Client: The target is plastocyanin from Hyphomicrobiales: MTGALLVTGVQATGHLVSQKGRAFQPGSLTIQRGETVVIVNDDSDLLHHLYVESEAFSYDSGDQVPGSRTAVTFPQTGMFQVLCGIHPKMKLNVRVN

The starting antibody Fv is: VH: QVQLQESGPGLVKPSETLSLTCTVSGFTETQYSDHWVRQAPGKGLEWLGVIYSSGYTAYNTPFTSRLTISVDTSKNQFSLKLSSVTAADTAVYYCARARFYQDTHWGQGTLVTVSS VL: EIVLTQSPDFQSVTPKEKVTITCRASQSVSRMLHWYQQKPDQSPKLLIKHASTLASGIPSRFSGSGSGTDFTLTINSLEAEDAATYYCQQSFTVHMTFGQGTKLEIK

The two are predicted to dock like this:
Amino acid sequence: MTGALLVTGVQATGHLVSQKGRAFQPGSLTIQRGETVVIVNDDSDLLHHLYVESEAFSYDSGDQVPGSRTAVTFPQTGMFQVLCGIHPKMKLNVRVN
Amino acid sequence: QVQLQESGPGLVKPSETLSLTCTVSGFTETQYSDHWVRQAPGKGLEWLGVIYSSGYTAYNTPFTSRLTISVDTSKNQFSLKLSSVTAADTAVYYCARARFYQDTHWGQGTLVTVSS
Amino acid sequence: EIVLTQSPDFQSVTPKEKVTITCRASQSVSRMLHWYQQKPDQSPKLLIKHASTLASGIPSRFSGSGSGTDFTLTINSLEAEDAATYYCQQSFTVHMTFGQGTKLEIK
């Protein structure tokens, strides 16, 4: 039960967000510092390209092919936007407490 | 600098399998897409398909039953196999590697002729 | 499938003239539209990426504009070496496509 791969409470149960119809679903969420959001590309024929630009941290997923799962850990409290480099109207607002 | 080089037979008989390899050097990114594009004599560019560094593939619809793109990361190579070729498959075949935000890198192309 | 239609198919042009080539997509490709130049017996060469960004080493006389379905490649003062075939290409979907090409010749 104590295996490192079963790191309970850290990444085992994450917040799931779908990229579908060129939108994040849900479009906003609230998480605790150090939690992970898993973003799934549910657009069967589209690439996405997730990124976060902030002073606290930055993240760039590279190409998100259909069906891919991308995990983003938020190490700092605050308000963050998760964006798509391909679809500029796509925004996910993340409040980190 | 990044270099791509196509290799393989320049002559293939009808009904056989066309097989090409692209060798990549000087590329250091871990996320990329590898493409095959062809151009029949006097014609435009035709995208054949892609394999991503993740292993995901997509093929141009007319080729889905005949085309396989694969990768050998230990050799920095990716390959094309096109089965059941006819004279219509005579073309210059290009390999290319792309990454978002960066320029696409192309091989010089190799002519493959399908003839009896 | 996203069809890219270029206009014109062919144009004979005089050096120093401004040349405009268009590409229309059958559906929105956002800014994921790229322009290539191909000279006889050469591989395609990237000119413009993401609608308007010049690729490395490309002269500033080349420019691109557009978003969505309508895109333009402009050569502001044509040089003799710009005689070539030009292709647009979309990477909006995983099934990429090229336009049919626009051939420019020097008068």
């Amino acid at each position: 039960m104590t295996g490192a791969l079963l790191v309970t409470g850290v990444q085992a149960t994450g917040h799931l967000v779908s990229q579908k119809g060129r939108a994040f679903q849900p479009g906003s969420l609230t998480i605790q510092r150090g939690e992970t959001v898993v973003i799934v590309n549910d657009d069967s024929d589209l690439l996405h390209h997730l990124y976060v630009e902030s002073e606290a941290f930055s993240y760039d997923s590279g190409d998100q092919v259909p069906g891919s799962r991308t995990a983003v850990t938020f190490p700092q409290t605050g308000m963050f936007q998760v964006l798509c480099g391909i679809h500029p109207k796509m925004k996910l607002n993340v409040r980190v407490n | 600098q990044v270099q791509l080089q196509e290799s393989g037979p320049g002559l293939v008989k009808p009904s056989e399998t066309l097989s090409l390899t692209c060798t990549v050097s000087g590329f250091t990114e871990t996320q990329y897409s590898d493409h095959w594009v062809r151009q029949a004599p006097g014609k435009g560019l035709e995208w054949l398909g892609v394999i991503y560094s993740s292993g995901y593939t997509a093929y141009n619809t007319p080729f889905t039953s005949r085309l396989t793109i694969s990768v050998d990361t230990s050799k920095n190579q990716f390959s094309l196999k096109l089965s059941s070729v006819t004279a219509a498959d005579t073309a210059v075949y290009y390999c290319a590697r792309a990454r978002f935000y960066q320029d696409t890198h192309w091989g010089q192309g190799t002519l493959v002729t399908v003839s009896s | 499938e996203i069809v890219l239609t270029q206009s014109p198919d062919f144009q004979s042009v005089t050096p120093k003239e401004k040349v405009t080539i268009t590409c229309r997509a059958s559906q929105s490709v956002s800014r994921m539209l790229h322009w290539y130049q191909q000279k006889p017996d050469q591989s395609p060469k990237l000119l413009i990426k993401h609608a308007s960004t010049l690729a490395s080493g490309i002269p500033s006389r080349f420019s691109g504009s557009g978003s969505g379905t309508d895109f333009t490649l402009t050569i502001n003062s044509l040089e003799a070496e710009d005689a070539a075939t030009y292709y647009c290409q979309q990477s909006f979907t995983v099934h990429m496509t090229f336009g049919q090409g626009t051939k420019l010749e020097i008068k």

Where do they meet?

Consultant: Mostly on target loops, where hydrophobic L47, V65, P66 and I86 lie among R22, histidines and aspartates. Target residues have no prefix; H: and L: mark the antibody's heavy and light chains, each numbered sequentially. Every structure and outcome here is a computed prediction, with nothing measured in a lab.

Client: What do H:Y56→A and L:S30→D do?

Consultant: The pair ranks worse than the start. Originally, H:Y56 in CDR-H2 rests on V65 and P66, and L:S30 in CDR-L1 hydrogen-bonds to the I86 backbone. The variant has no reliable placement, so neither replacement can be singled out.

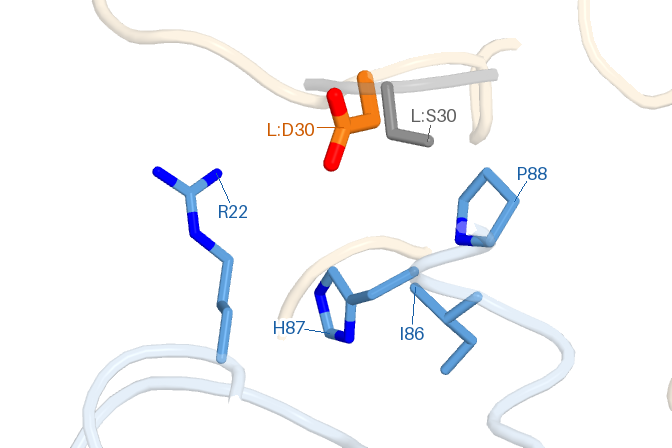
L:S30→D near R22 and I86, with the old side chain gray, the new orange and the target blue. Only one of the repeated predictions is pictured each time, with dashes for its possible hydrogen bonds; some don't hold up in repeat predictions, and the text doesn't count them.

Client: And H:Y101→N, in CDR-H3?

Consultant: It ranks about level. Asparagine gives up tyrosine's contact with H49, while L:T93 gains one with D45, which may compensate. The start remains the current lead.

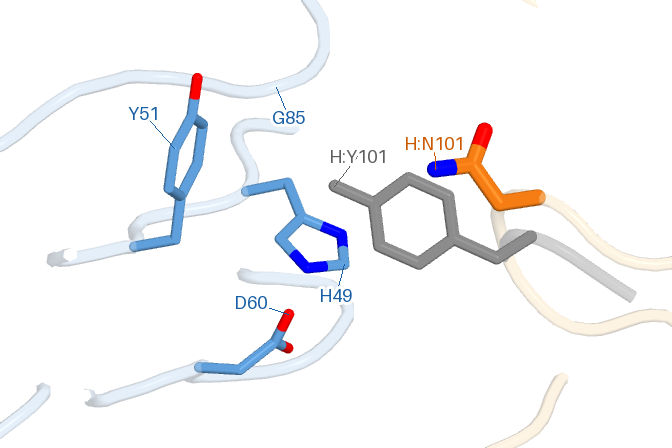
H:Y101→N near H49 and D60.

Client: What about L:F92→V, in CDR-L3?

Consultant: It ranks better and becomes the current lead. Phenylalanine touches R22, L46, I86 and H87. Valine keeps only I86 of these, but its backbone hydrogen-bonds to that of L47, and L:T93 meets D45. The smaller side chain may let the loop settle closer.

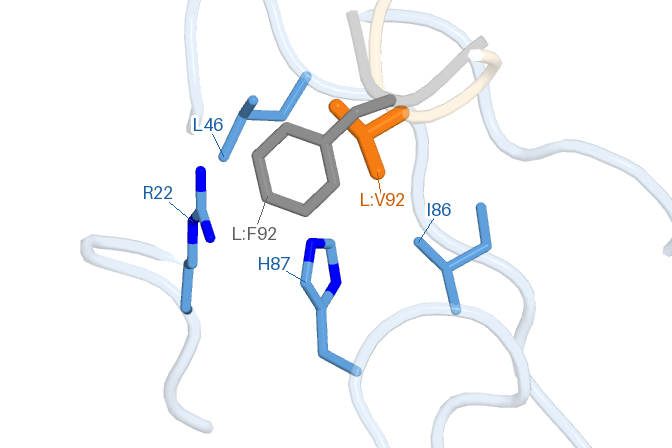
L:F92→V among R22, L46, I86 and H87.

Client: How do H:Y56→F and H:F100→G fare?

Consultant: They underperform in silico. H:F56 still covers V65 and P66, but H:G100 merely grazes D63, where the ring lay against H49, G85 and I86. H:Y52 also loses L47. Emptying that patch is the likelier cause, though the round doesn't isolate it.

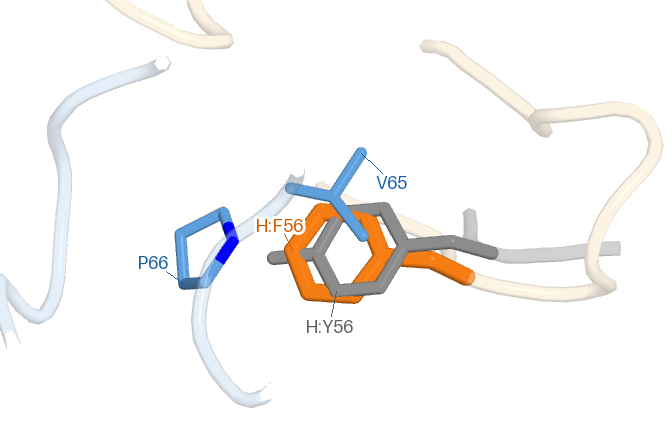
H:Y56→F beside V65 and P66.

Client: Next, H:Y56→E with L:V92→W?

Consultant: That ranks far worse, and no dependable pose emerges. A charge facing nonpolar V65 and P66 could be costly, as could a bulky ring where valine's backbone meets L47, but both are conjecture.

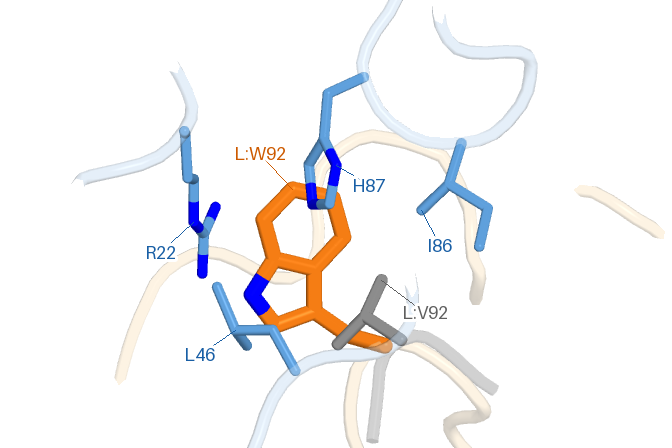
L:V92→W laid onto the earlier pose, near R22, L46, I86 and H87.

Client: And L:S30→R with L:V92→T?

Consultant: They come out far behind in the prediction. The old residues bond to the backbones of I86 and L47; the new arrangement is too uncertain to read. Arginine might repel R22, and threonine might be too polar beside I86.

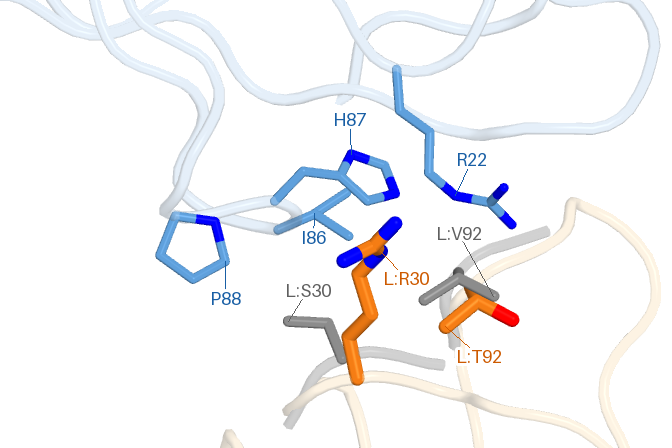
L:V92→T and L:S30→R near R22, I86 and H87.

Client: What does L:S30→W do alone?

Consultant: The ranking hardly moves, so serine stays. Tryptophan trades the I86 hydrogen bond for packing against R22, H87 and P88, while L:T93 loses D45. There seems to be room for a ring, without net benefit.

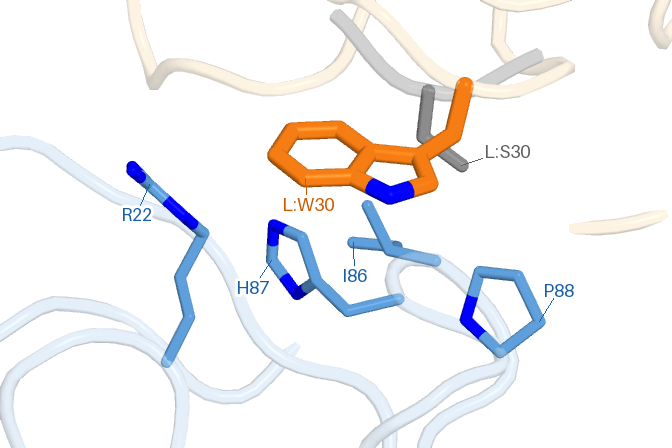
L:S30→W beside R22, I86, H87 and P88.

Client: How about H:R99→A with L:S28→D?

Consultant: This pair ranks far better, and both enter the current lead. L:D28 keeps serine's backbone hydrogen bond to R22 and adds a salt bridge, its carboxylate complementing the arginine. H:99 has no stable target contact before or after. The bridge is the visible gain, but removing H:R99 could help indirectly, through loop shape or charge.

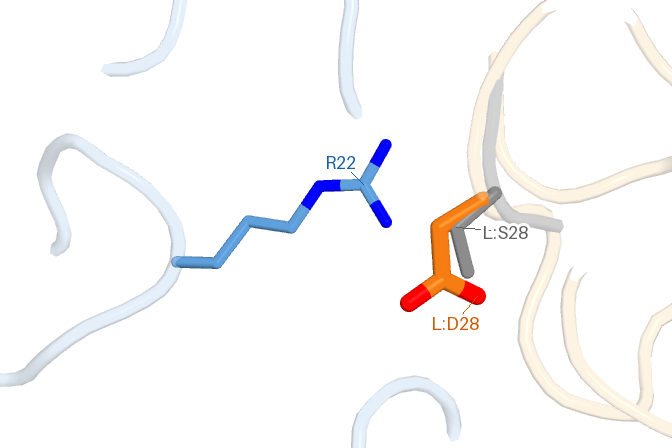
L:S28→D beside R22.

Client: Then H:Y56→K and H:Y101→R?

Consultant: They underperform by a wide margin in silico. Lysine keeps V65 but loses P66. H:Y101, which in the current lead lies against D60 and hydrogen-bonds to it, gives way to a salt bridge there. Apparently that charge pairing cannot make up for losing both tyrosines.

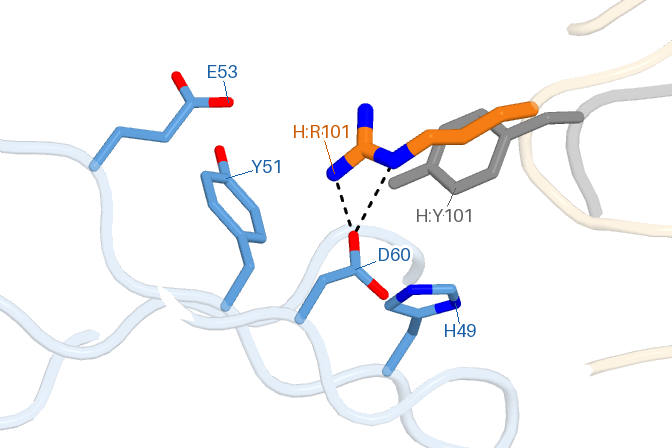
H:Y101→R near H49, E53 and D60.

Client: What if H:Y101→N comes with H:T30→S?

Consultant: That ranks worse. H:30 has no lasting target contact either way. Asparagine lets go of D60, while H:Y52 loses L47 and H:F100 loses G85. Since this replacement is neutral in the starting design, tyrosine may matter more once it engages D60.

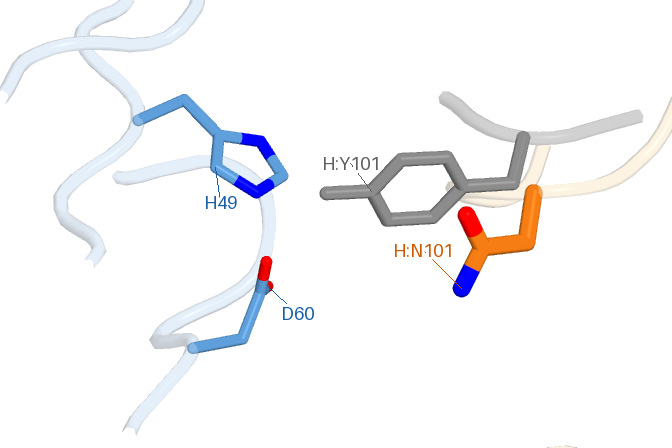
H:Y101→N near H49 and D60.

Client: And H:F100→Y with L:Q27→D?

Consultant: Roughly a tie, and neither is kept. Tyrosine holds H49 and hydrogen-bonds to the G85 backbone but leaves I86. L:D27 forms a salt bridge with R22, where glutamine had no firm contact. Gains and losses may cancel.

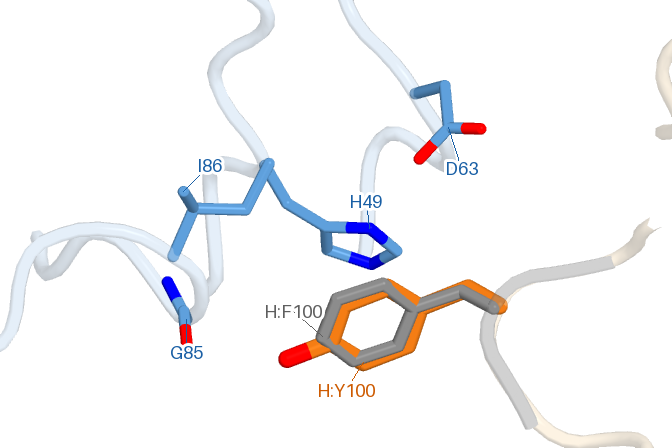
H:F100→Y among H49, G85 and I86.

Client: What of H:Y101→F with L:S30→F?

Consultant: The variant ranks far worse. H:F101 still touches D60 but lacks the hydroxyl to bond with it. L:F30 exchanges the I86 bond for contact with R22, H87 and P88, while L:D28 loses both links to R22 and H:F100 loses G85. The missing polar bonds plausibly outweigh the added packing.

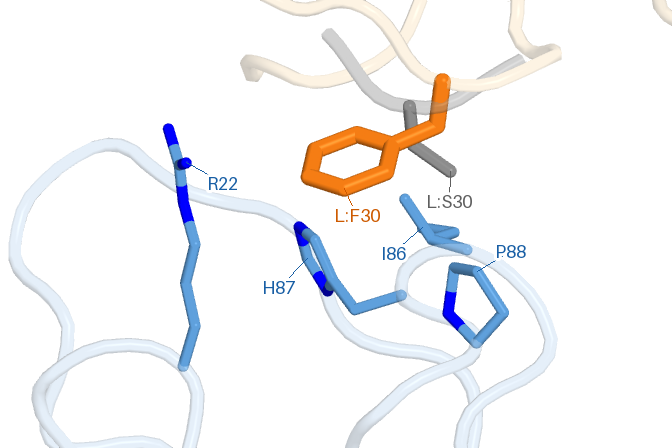
L:S30→F beside R22, H87 and P88.

Client: How do H:Q31→D and L:S30→E do?

Consultant: They come out ahead in the prediction and join the current lead. In CDR-H1, glutamine only brushes S61, G62 and D63; aspartate sits against G62 and hydrogen-bonds to the D63 backbone, despite the like charge nearby. L:E30 drops the I86 bond, touches H87 and takes over the R22 salt bridge from L:D28. Either replacement could supply the gain.

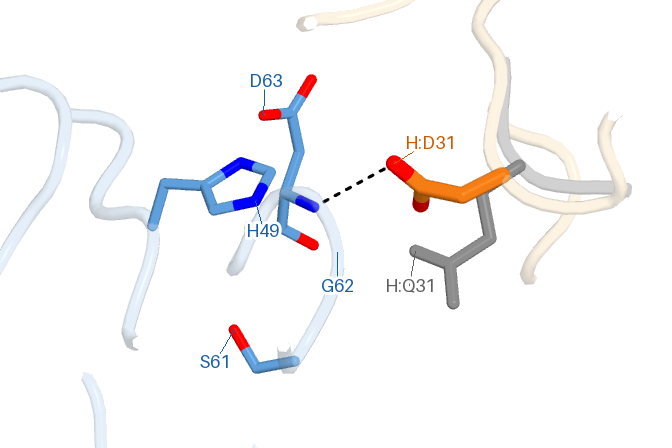
H:Q31→D near S61, G62 and D63.

Client: Next, H:D31→I with H:Y101→I?

Consultant: These rank far worse. Isoleucine side chains cannot hydrogen-bond, and the links to D63 and D60 disappear, with H:I31 just skimming S61. H:Y52 also loses L47, and H:F100 loses G85 and I86, suggesting a wider loosening.

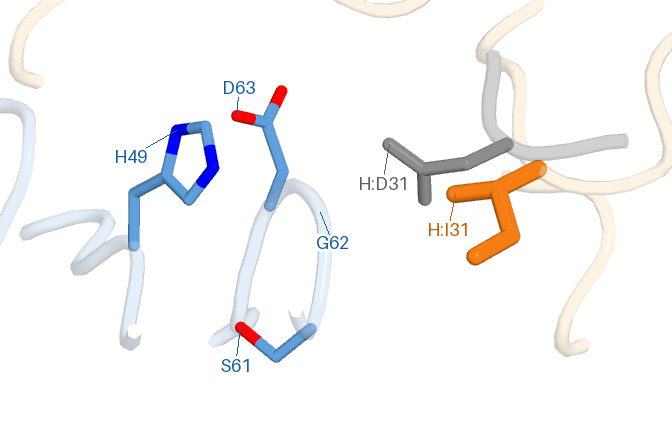
H:D31→I near S61, G62 and D63.

Client: And H:Q102→S?

Consultant: It ranks about the same and isn't carried forward. Neither residue holds a contact with the target, which fits the lack of effect.

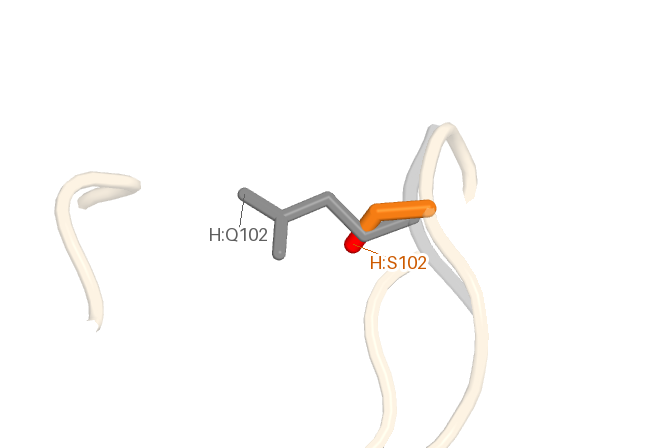
H:Q102→S, with no target residue close enough to draw.

Client: What about H:F100→T with L:M32→I?

Consultant: They fall far behind in the prediction. L:I32 touches I86 as methionine does, but threonine meets only G62, abandoning H49, G85 and I86. L:T93 also loses D45. As in the glycine round, the missing ring is the likelier cause.

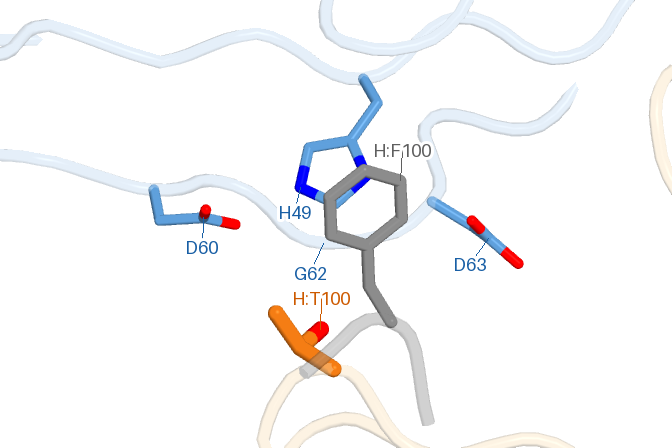
H:F100→T near H49 and G62, with the old binder laid onto the new pose.

Client: And L:D28→G with L:V94→Y?

Consultant: The pair underperforms in silico. Glycine preserves the backbone bond to R22, while tyrosine keeps P66 but loses L47. Compact valine may fit there better, though glycine also removes a negative charge near R22 and adds flexibility.

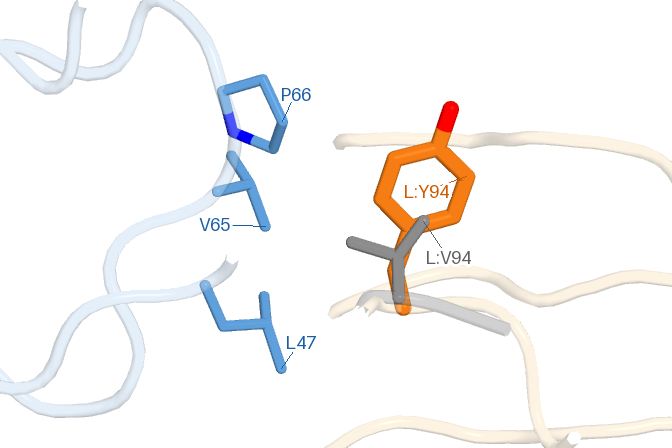
L:V94→Y near L47 and P66.

Client: What does H:Y52→P do?

Consultant: It ranks worse. Tyrosine spans L47 and V65, whereas proline reaches only V65. Its shorter reach probably costs packing, and its constrained backbone may also distort CDR-H2.

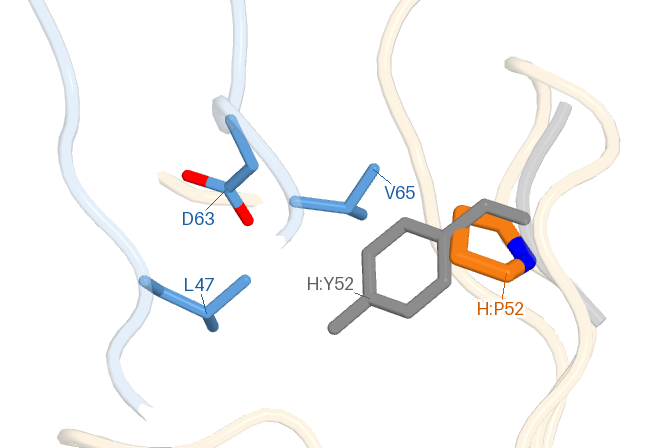
H:Y52→P near L47, D63 and V65.

Client: Which design ranks best overall?

Consultant: The one carrying H:Q31→D, H:R99→A, L:S28→D, L:S30→E and L:F92→V. It ranks far better than the start, and its interface is confidently predicted. Its sequence is: VH: QVQLQESGPGLVKPSETLSLTCTVSGFTETDYSDHWVRQAPGKGLEWLGVIYSSGYTAYNTPFTSRLTISVDTSKNQFSLKLSSVTAADTAVYYCARAAFYQDTHWGQGTLVTVSS VL: EIVLTQSPDFQSVTPKEKVTITCRASQDVERMLHWYQQKPDQSPKLLIKHASTLASGIPSRFSGSGSGTDFTLTINSLEAEDAATYYCQQSVTVHMTFGQGTKLEIK

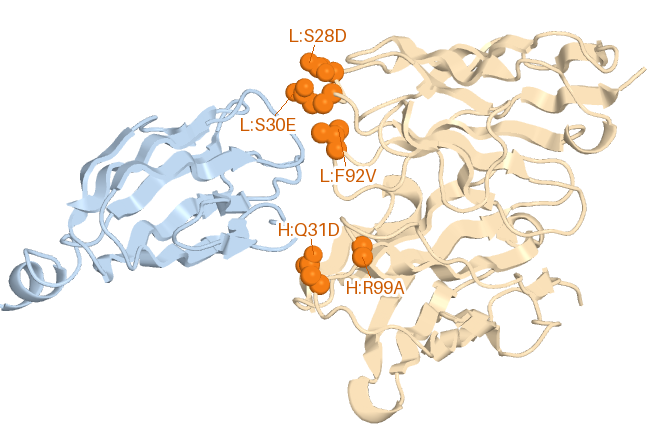
The final complex, with the target pale blue, the binder pale orange and side chains that differ from the start as orange spheres.

Client: So what does this target want from a binder?

Consultant: The predictions favor hydrophobic packing supported by specific polar bonds. Aromatic rings suit H:52 over L47 and V65, H:56 over V65 and P66, and H:100 against H49, G85 and I86. Valine suits L:92, whose backbone pairs with L47, and L:94, against L47 and P66, while L:M32 covers I86. For polar contacts, they favor acids at L:28 and L:30 near R22, aspartate at H:31 for the D63 backbone, and tyrosine at H:101 for D60.

They argue against stripping those heavy-chain rings, putting charge at H:56 or arginine at L:30, and using bulky residues at L:92 or L:94 or threonine at L:92. Most of this rests on paired replacements; the preferences for L:V92 and H:Y52 have the most direct support.